Engineer: The target is a PPOX class F420-dependent oxidoreductase: MKHIDEPGAVAAIENARCISLTTFKKDRTAVSTPIWFNILDGKIVVTTEAEAWKTKRIANNPQVQFATCSLRGKVTGPTFHATARVLPATELPRVMAAKKRRYFTARLIQLMPSKRDQVAIEITPVR

The starting design is a 64-residue minibinder: MNAPEILRAIYRLYEDGKISDEEFVNTLYQLKMKVKFNLSGEEKEKSVKAMDDLRQKVYELINQ

Backbone model:
Amino acid sequence: MKHIDEPGAVAAIENARCISLTTFKKDRTAVSTPIWFNILDGKIVVTTEAEAWKTKRIANNPQVQFATCSLRGKVTGPTFHATARVLPATELPRVMAAKKRRYFTARLIQLMPSKRDQVAIEITPVR
Amino acid sequence: MNAPEILRAIYRLYEDGKISDEEFVNTLYQLKMKVKFNLSGEEKEKSVKAMDDLRQKVYELINQ
């Protein structure tokens, strides 16, 4: 296990294209998925469907883990412990705009109508 | 736009060299997740299969 204070950790996160976000089921089973992310105001933020299983898992257990990964989902660095917080709906437009700037093809995907709301999630590494 | 139209646009960017192999396969994964949440039945299954088939072909090319 690694802490955010280790040399080079922040730079590695800033340079990575994705993170592998690990959330936990009620029975403590870990589920990891690659997810697009931004760093805004020094904090890691992601968007996902409000009704996604990862959102429900975070609502049940805000303790999460993440590691940098390639766009293909291959983990490229150490695992960090973190807490996740679903942000107020007023934050979603700002996080979505950042997502579209960093991941250009997100602009194409948004053109598909969505029946489900999205949420922004803030991920704060534990010391 | 519907899922097939978006997939064709993404594929065109890939063919034109505007996005890398890794960006293409990751983008198809992201579109697949949106399809699974927003579509159902045959339309969902056809789109998921098309995207999975394309991702697999690219993985095979990368490994050769």

How does it sit?

Analyst: The structures and binding effects here, however plausible, are computed predictions, not measurements. The binder's second helix forms most of the interface, running from target Arg17, Leu71 and Arg72, past Trp36, to the loop around Ser114. Binder Ile6, Leu31 and Val35 cover a hydrophobic patch of target Leu108, Ile109, Leu111 and Met112, while Tyr59 on the third helix rests against target Arg72.

Engineer: Compared with the starting design, does T27Q improve binding?

Analyst: No, predicted binding declines sharply. Thr27, on the binder's second helix, packs against target Thr105 and hydrogen-bonds to it. With glutamine, no reliable bound arrangement emerges, perhaps because the longer side chain lacks room.

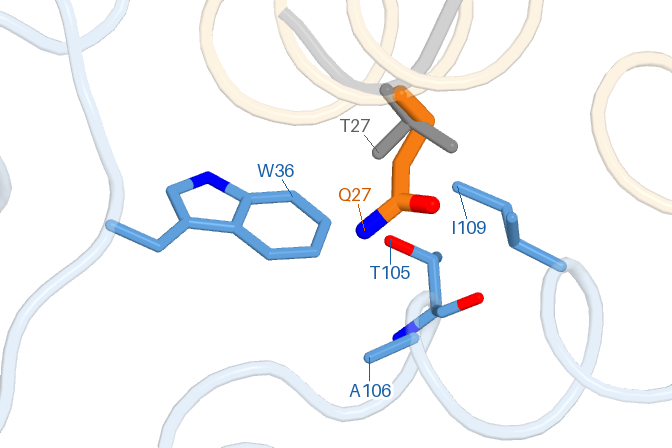
T27Q overlaid on the earlier pose, with the old side chain gray, the new one orange, and target Trp36, Thr105 and Ile109 blue. Each close-up shows one of several predicted models, with close polar atoms joined by dashes; some don't hold up in repeat predictions, and the text doesn't count them.

Engineer: Is E23D predicted to be the better binder?

Analyst: Yes, it is predicted better and becomes the best design so far. Binder Glu23, on the second helix, forms a salt bridge with target Arg17 and touches Leu71. Aspartate keeps only the bridge, which its shorter, less flexible side chain may hold more steadily.

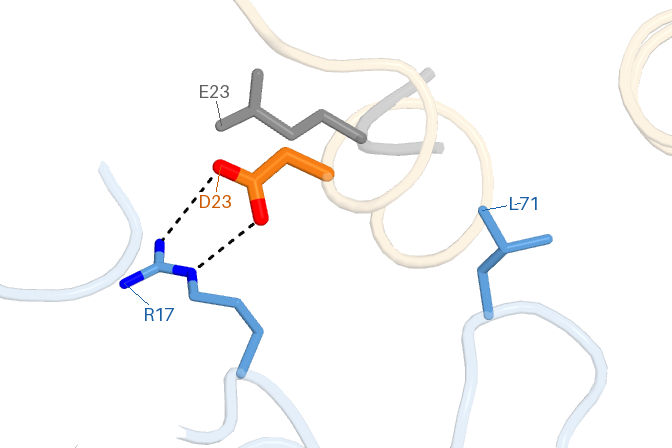
E23D beside target Arg17 and Leu71.

Engineer: Can I order D21F/E22I without worrying about losing binding?

Analyst: No, binding is expected to drop. Both new side chains, early in the second helix, lie against target Leu71. However, binder position 22 loses target Arg17, and binder Tyr59 loses its hold on target Leu71 and Arg72. This step cannot separate the two changes.

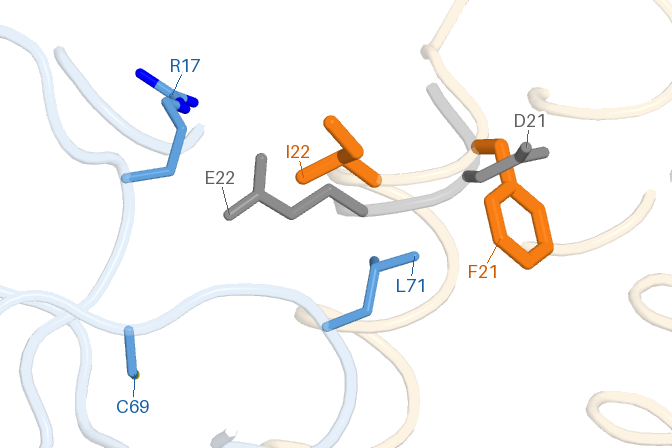
D21F/E22I with target Arg17, Cys69 and Leu71.

Engineer: Would A3R/Y59L bind any differently from the best design so far?

Analyst: Yes, far more weakly in the prediction. Arg3 on the binder's first helix settles against target Met112. Binder Leu59 still touches target Leu71 and Arg72 but lacks tyrosine's hydrogen bond to the Leu71 backbone. Binder Met1 also loses its backbone hydrogen bond to target Leu111. Either change could be responsible.

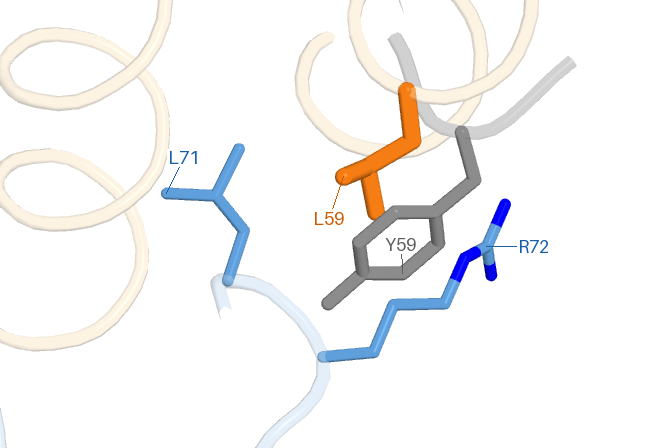
Y59L beside target Leu71 and Arg72.

Engineer: What happens to binding if we go with I6M?

Analyst: Predicted binding gets much weaker. Ile6, on the binder's first helix, nestles among target Leu108, Leu111 and Met112. Methionine keeps these and reaches target Ile109, but binder Leu31 loses that same partner. The longer chain may disturb an already close fit.

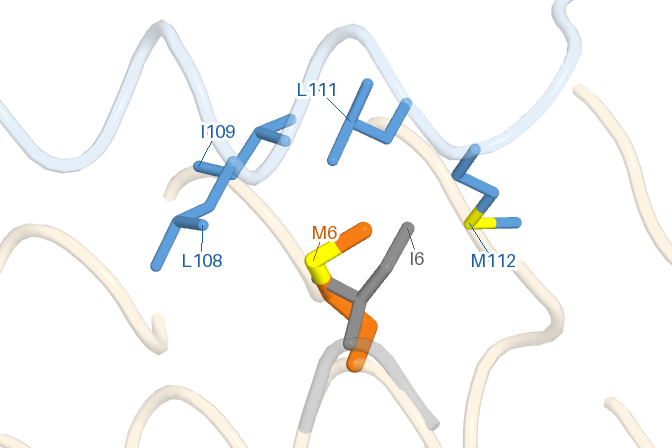
I6M among target Leu108, Ile109, Leu111 and Met112.

Engineer: Does A3L/T27E improve on the best design so far?

Analyst: No, computed binding declines steeply, and the binder has no dependable placement. Binder Ala3 only grazes target Met112, whereas binder Thr27 fits against target Trp36, Thr105 and Ile109. Burying a charge there is a plausible cause, echoing T27Q, though A3L may contribute.

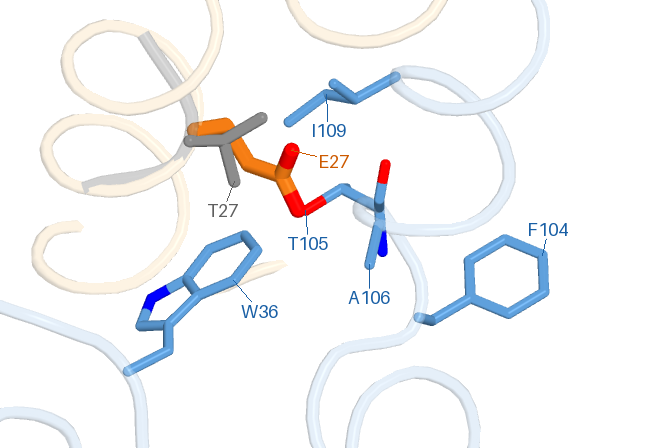
T27E overlaid on the earlier pose, near target Trp36, Thr105 and Ile109.

Engineer: Is F37A/S40E the better binder here?

Analyst: Yes, it is predicted better, and both changes carry forward. Phe37, late in the binder's second helix, lies against target Glu49, Glu51, Ala52 and Arg116. Alanine trades that packing for a hydrogen bond from its backbone to Arg116. Such a charged patch may suit an aromatic ring poorly. Binder loop position 40 makes no lasting contact before or after, but neither change can be credited alone.

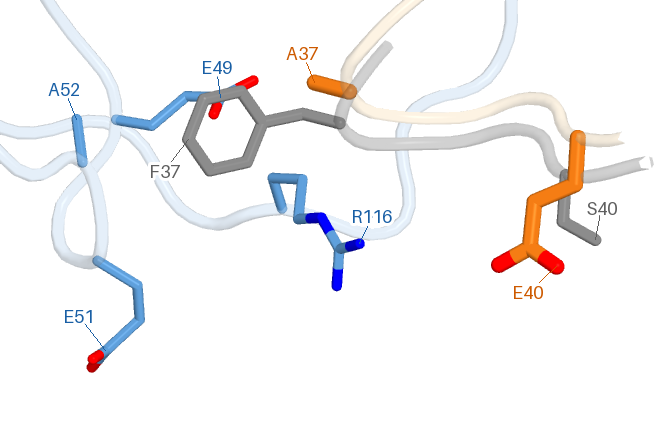
F37A/S40E with target Glu49, Glu51, Ala52 and Arg116.

Engineer: Can I order N26D without risking binding?

Analyst: No, predicted binding drops. Binder Asn26, in the second helix, sits against target Cys18 and Trp36. Aspartate gains a salt bridge with target Arg17 but loses Cys18, while binder Thr27 and Ile62 lose target Trp36 and Leu71, respectively. The bridge apparently does not repay the lost packing.

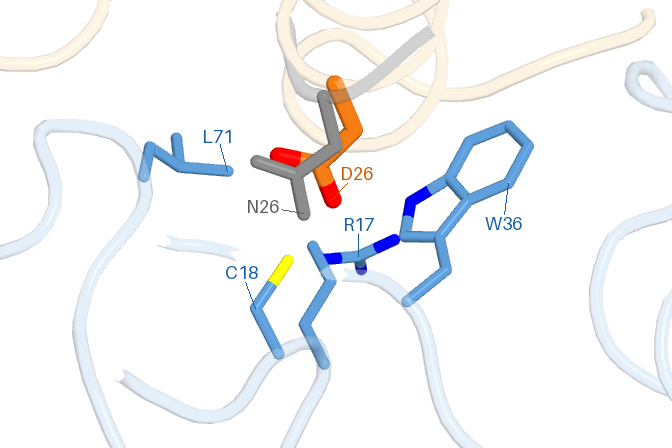
N26D among target Arg17, Cys18, Trp36 and Leu71.

Engineer: Would D23E make the design bind any differently?

Analyst: Yes, it is modelled to bind more weakly. The restored glutamate merely brushes target Leu71 and, unlike in the starting design, misses the salt bridge with target Arg17. Neighboring contacts shift too. This supports the idea that aspartate's length suits the bridge better.

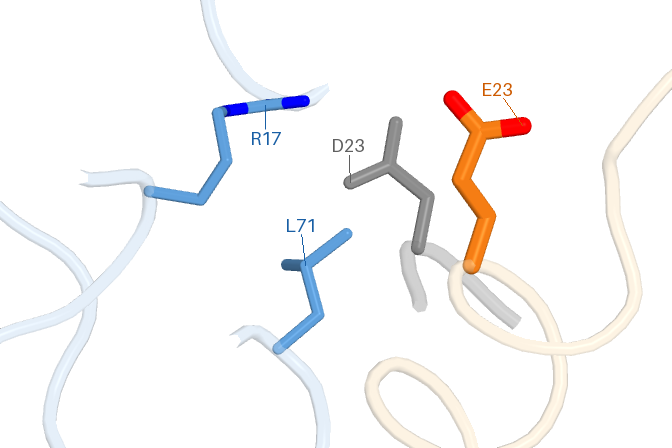
D23E beside target Arg17 and Leu71.

Engineer: What happens if we go with K34E?

Analyst: Predicted binding gets far weaker. Lys34, on the binder's second helix, hydrogen-bonds to the backbone of target Ile109 and Met112. Glutamate touches both but cannot donate those bonds, and it brings a negative charge near target Glu49, probably adding repulsion.

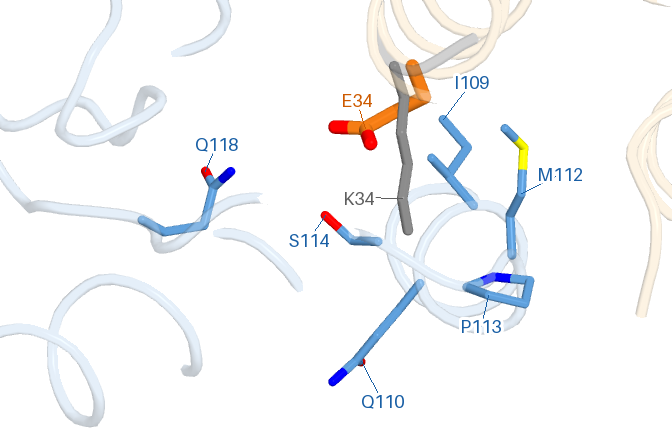
K34E with target Ile109, Met112 and Ser114.

Engineer: Against the best design so far, does N63D improve binding?

Analyst: Yes, predicted binding improves, and the change is kept. Asn63, near the end of the binder's third helix, hardly reaches target Arg72. Aspartate forms a salt bridge with it, and binder Tyr59 gains a backbone hydrogen bond to the same arginine. The charge pairing likely steadies this edge.

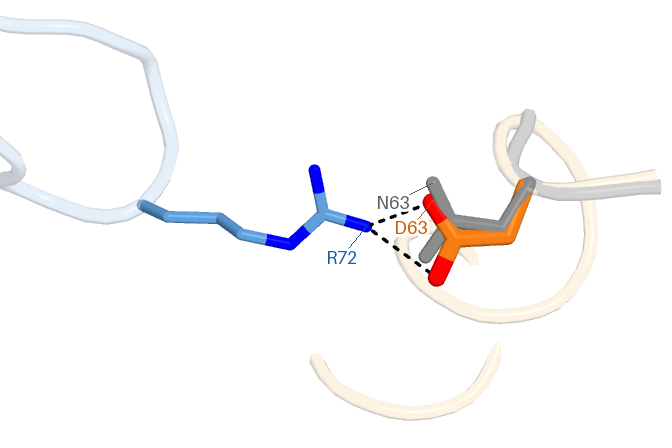
N63D beside target Arg72.

Engineer: Is L31V predicted to be the better binder?

Analyst: No, it is predicted far worse. Binder Leu31, midway along the second helix, contacts target Ile109. Valine keeps that and adds target Met112, but binder Ile6 loses target Leu108 and Leu111, and binder Val35 loses Met112. The shorter, beta-branched side chain seems to unsettle the whole hydrophobic cluster.

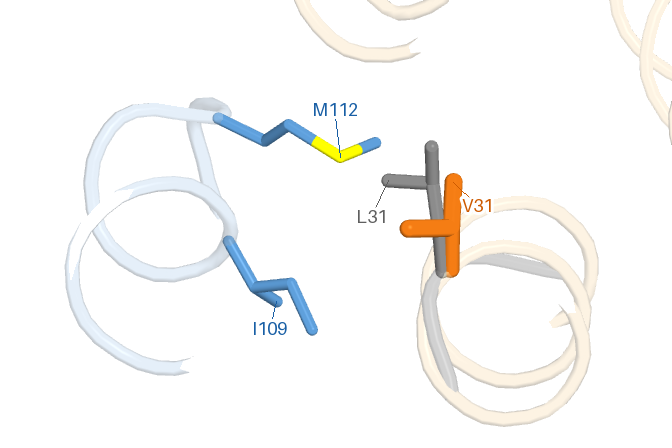
L31V with target Ile109 and Met112.

Engineer: Can I order E22R and count on keeping binding?

Analyst: No, binding is expected to fall. Both side chains at binder position 22 lie against target Arg17 and Leu71, so the contacts don't explain it. A positive charge may be less welcome beside Arg17.

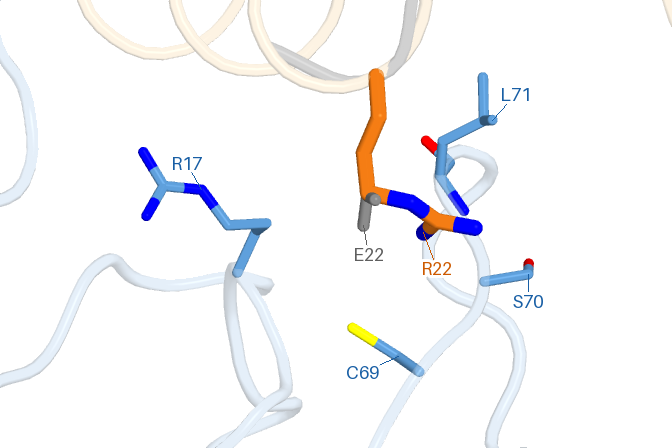
E22R near target Arg17, Cys69, Ser70 and Leu71.

Engineer: Would V35I/L39F bind any differently?

Analyst: Yes, more weakly, by the prediction. Binder Val35 in the second helix and Leu39 in the following loop both rest on target Met112. Isoleucine maintains its contact, while phenylalanine nearly loses touch. Despite new contacts elsewhere, the added bulk may fit poorly, though this step isolates neither change.

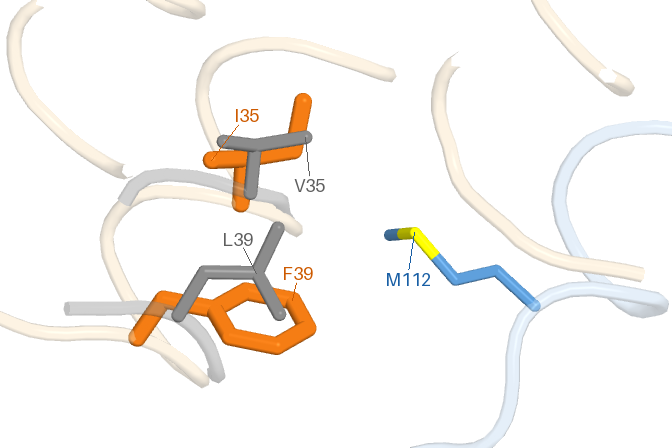
V35I/L39F around target Met112.

Engineer: What does D63R do to binding?

Analyst: Computed binding gets weaker. The salt bridge with target Arg72 gives way to two neighboring positive charges, and binder Tyr59 loses its hydrogen bond to the backbone of target Leu71. Together with N63D, this suggests the position favors a negative charge.

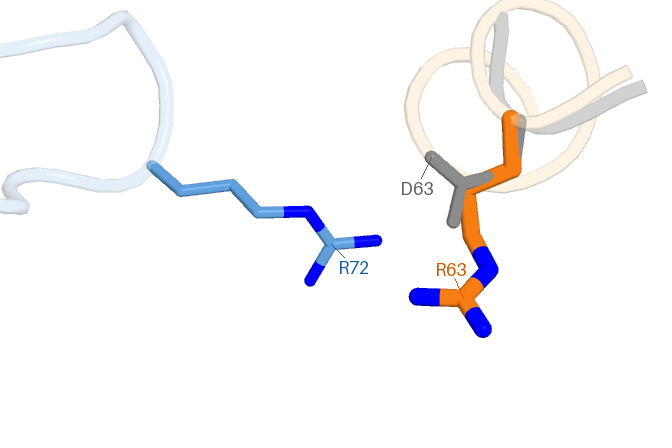
D63R beside target Arg72.

Engineer: Does I6H improve binding over the best design so far?

Analyst: No, predicted binding declines greatly. Binder Ile6 packs with target Leu108, Leu111 and Met112, whereas histidine yields no trustworthy complex. A polar ring probably matches that greasy surface badly.

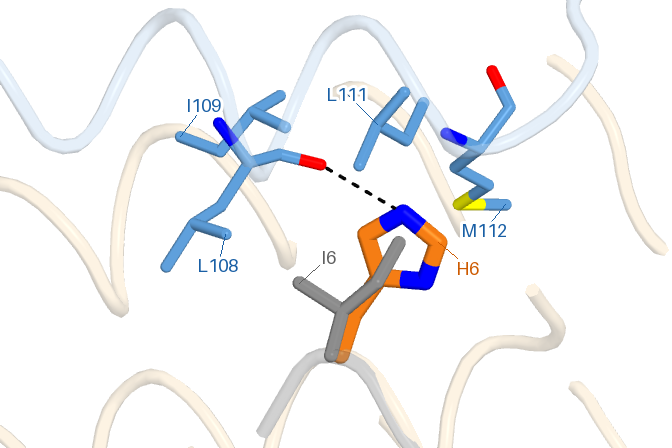
I6H with target Leu108, Ile109, Leu111 and Met112.

Engineer: Is I6F/I10R the better binder?

Analyst: No, it is predicted far worse, with no convincing placement from which to read contacts. Phenylalanine may crowd the space binder Ile6 fills. Binder Ile10, on the same helix, just grazes target Leu108, so arginine could bring charge to the hydrophobic patch. Either or both may matter.

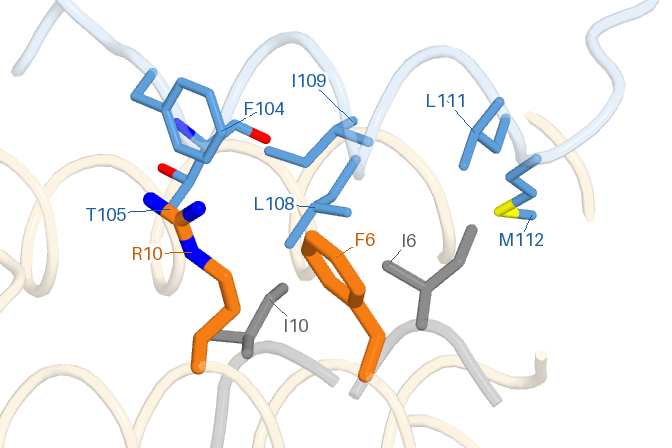
I6F/I10R overlaid on the earlier pose, near target Leu108, Ile109, Leu111 and Met112.

Engineer: Which design is best overall?

Analyst: The one carrying E23D/F37A/S40E/N63D, which has a confidently modelled interface and is predicted to bind far better than the start: MNAPEILRAIYRLYEDGKISDEDFVNTLYQLKMKVKANLEGEEKEKSVKAMDDLRQKVYELIDQ

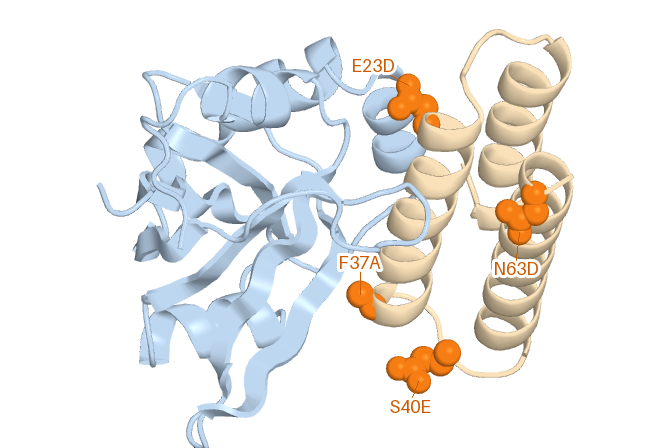
The final complex, with the target pale blue, the binder pale orange and side chains that differ from the start as orange spheres.

Engineer: So what does this target want from a binder?

Analyst: The predictions favor closely fitted aliphatic side chains over target Leu108, Ile109, Leu111 and Met112, especially binder Ile6 and Leu31, supported by Val35 and Leu39. They also favor a compact threonine at binder position 27 for target Thr105, neutral asparagine at 26 against target Trp36, and lysine at 34 to donate hydrogen bonds to the target backbone.

At the edge, they favor aspartates at binder positions 23 and 63, paired with target Arg17 and Arg72. Binder Tyr59 and a small residue at 37 also look useful, though that evidence comes from paired changes. They disfavor reshaping the hydrophobic cluster, even conservatively, lengthening position 27, placing like charges together, and gaining a salt bridge at the cost of packing.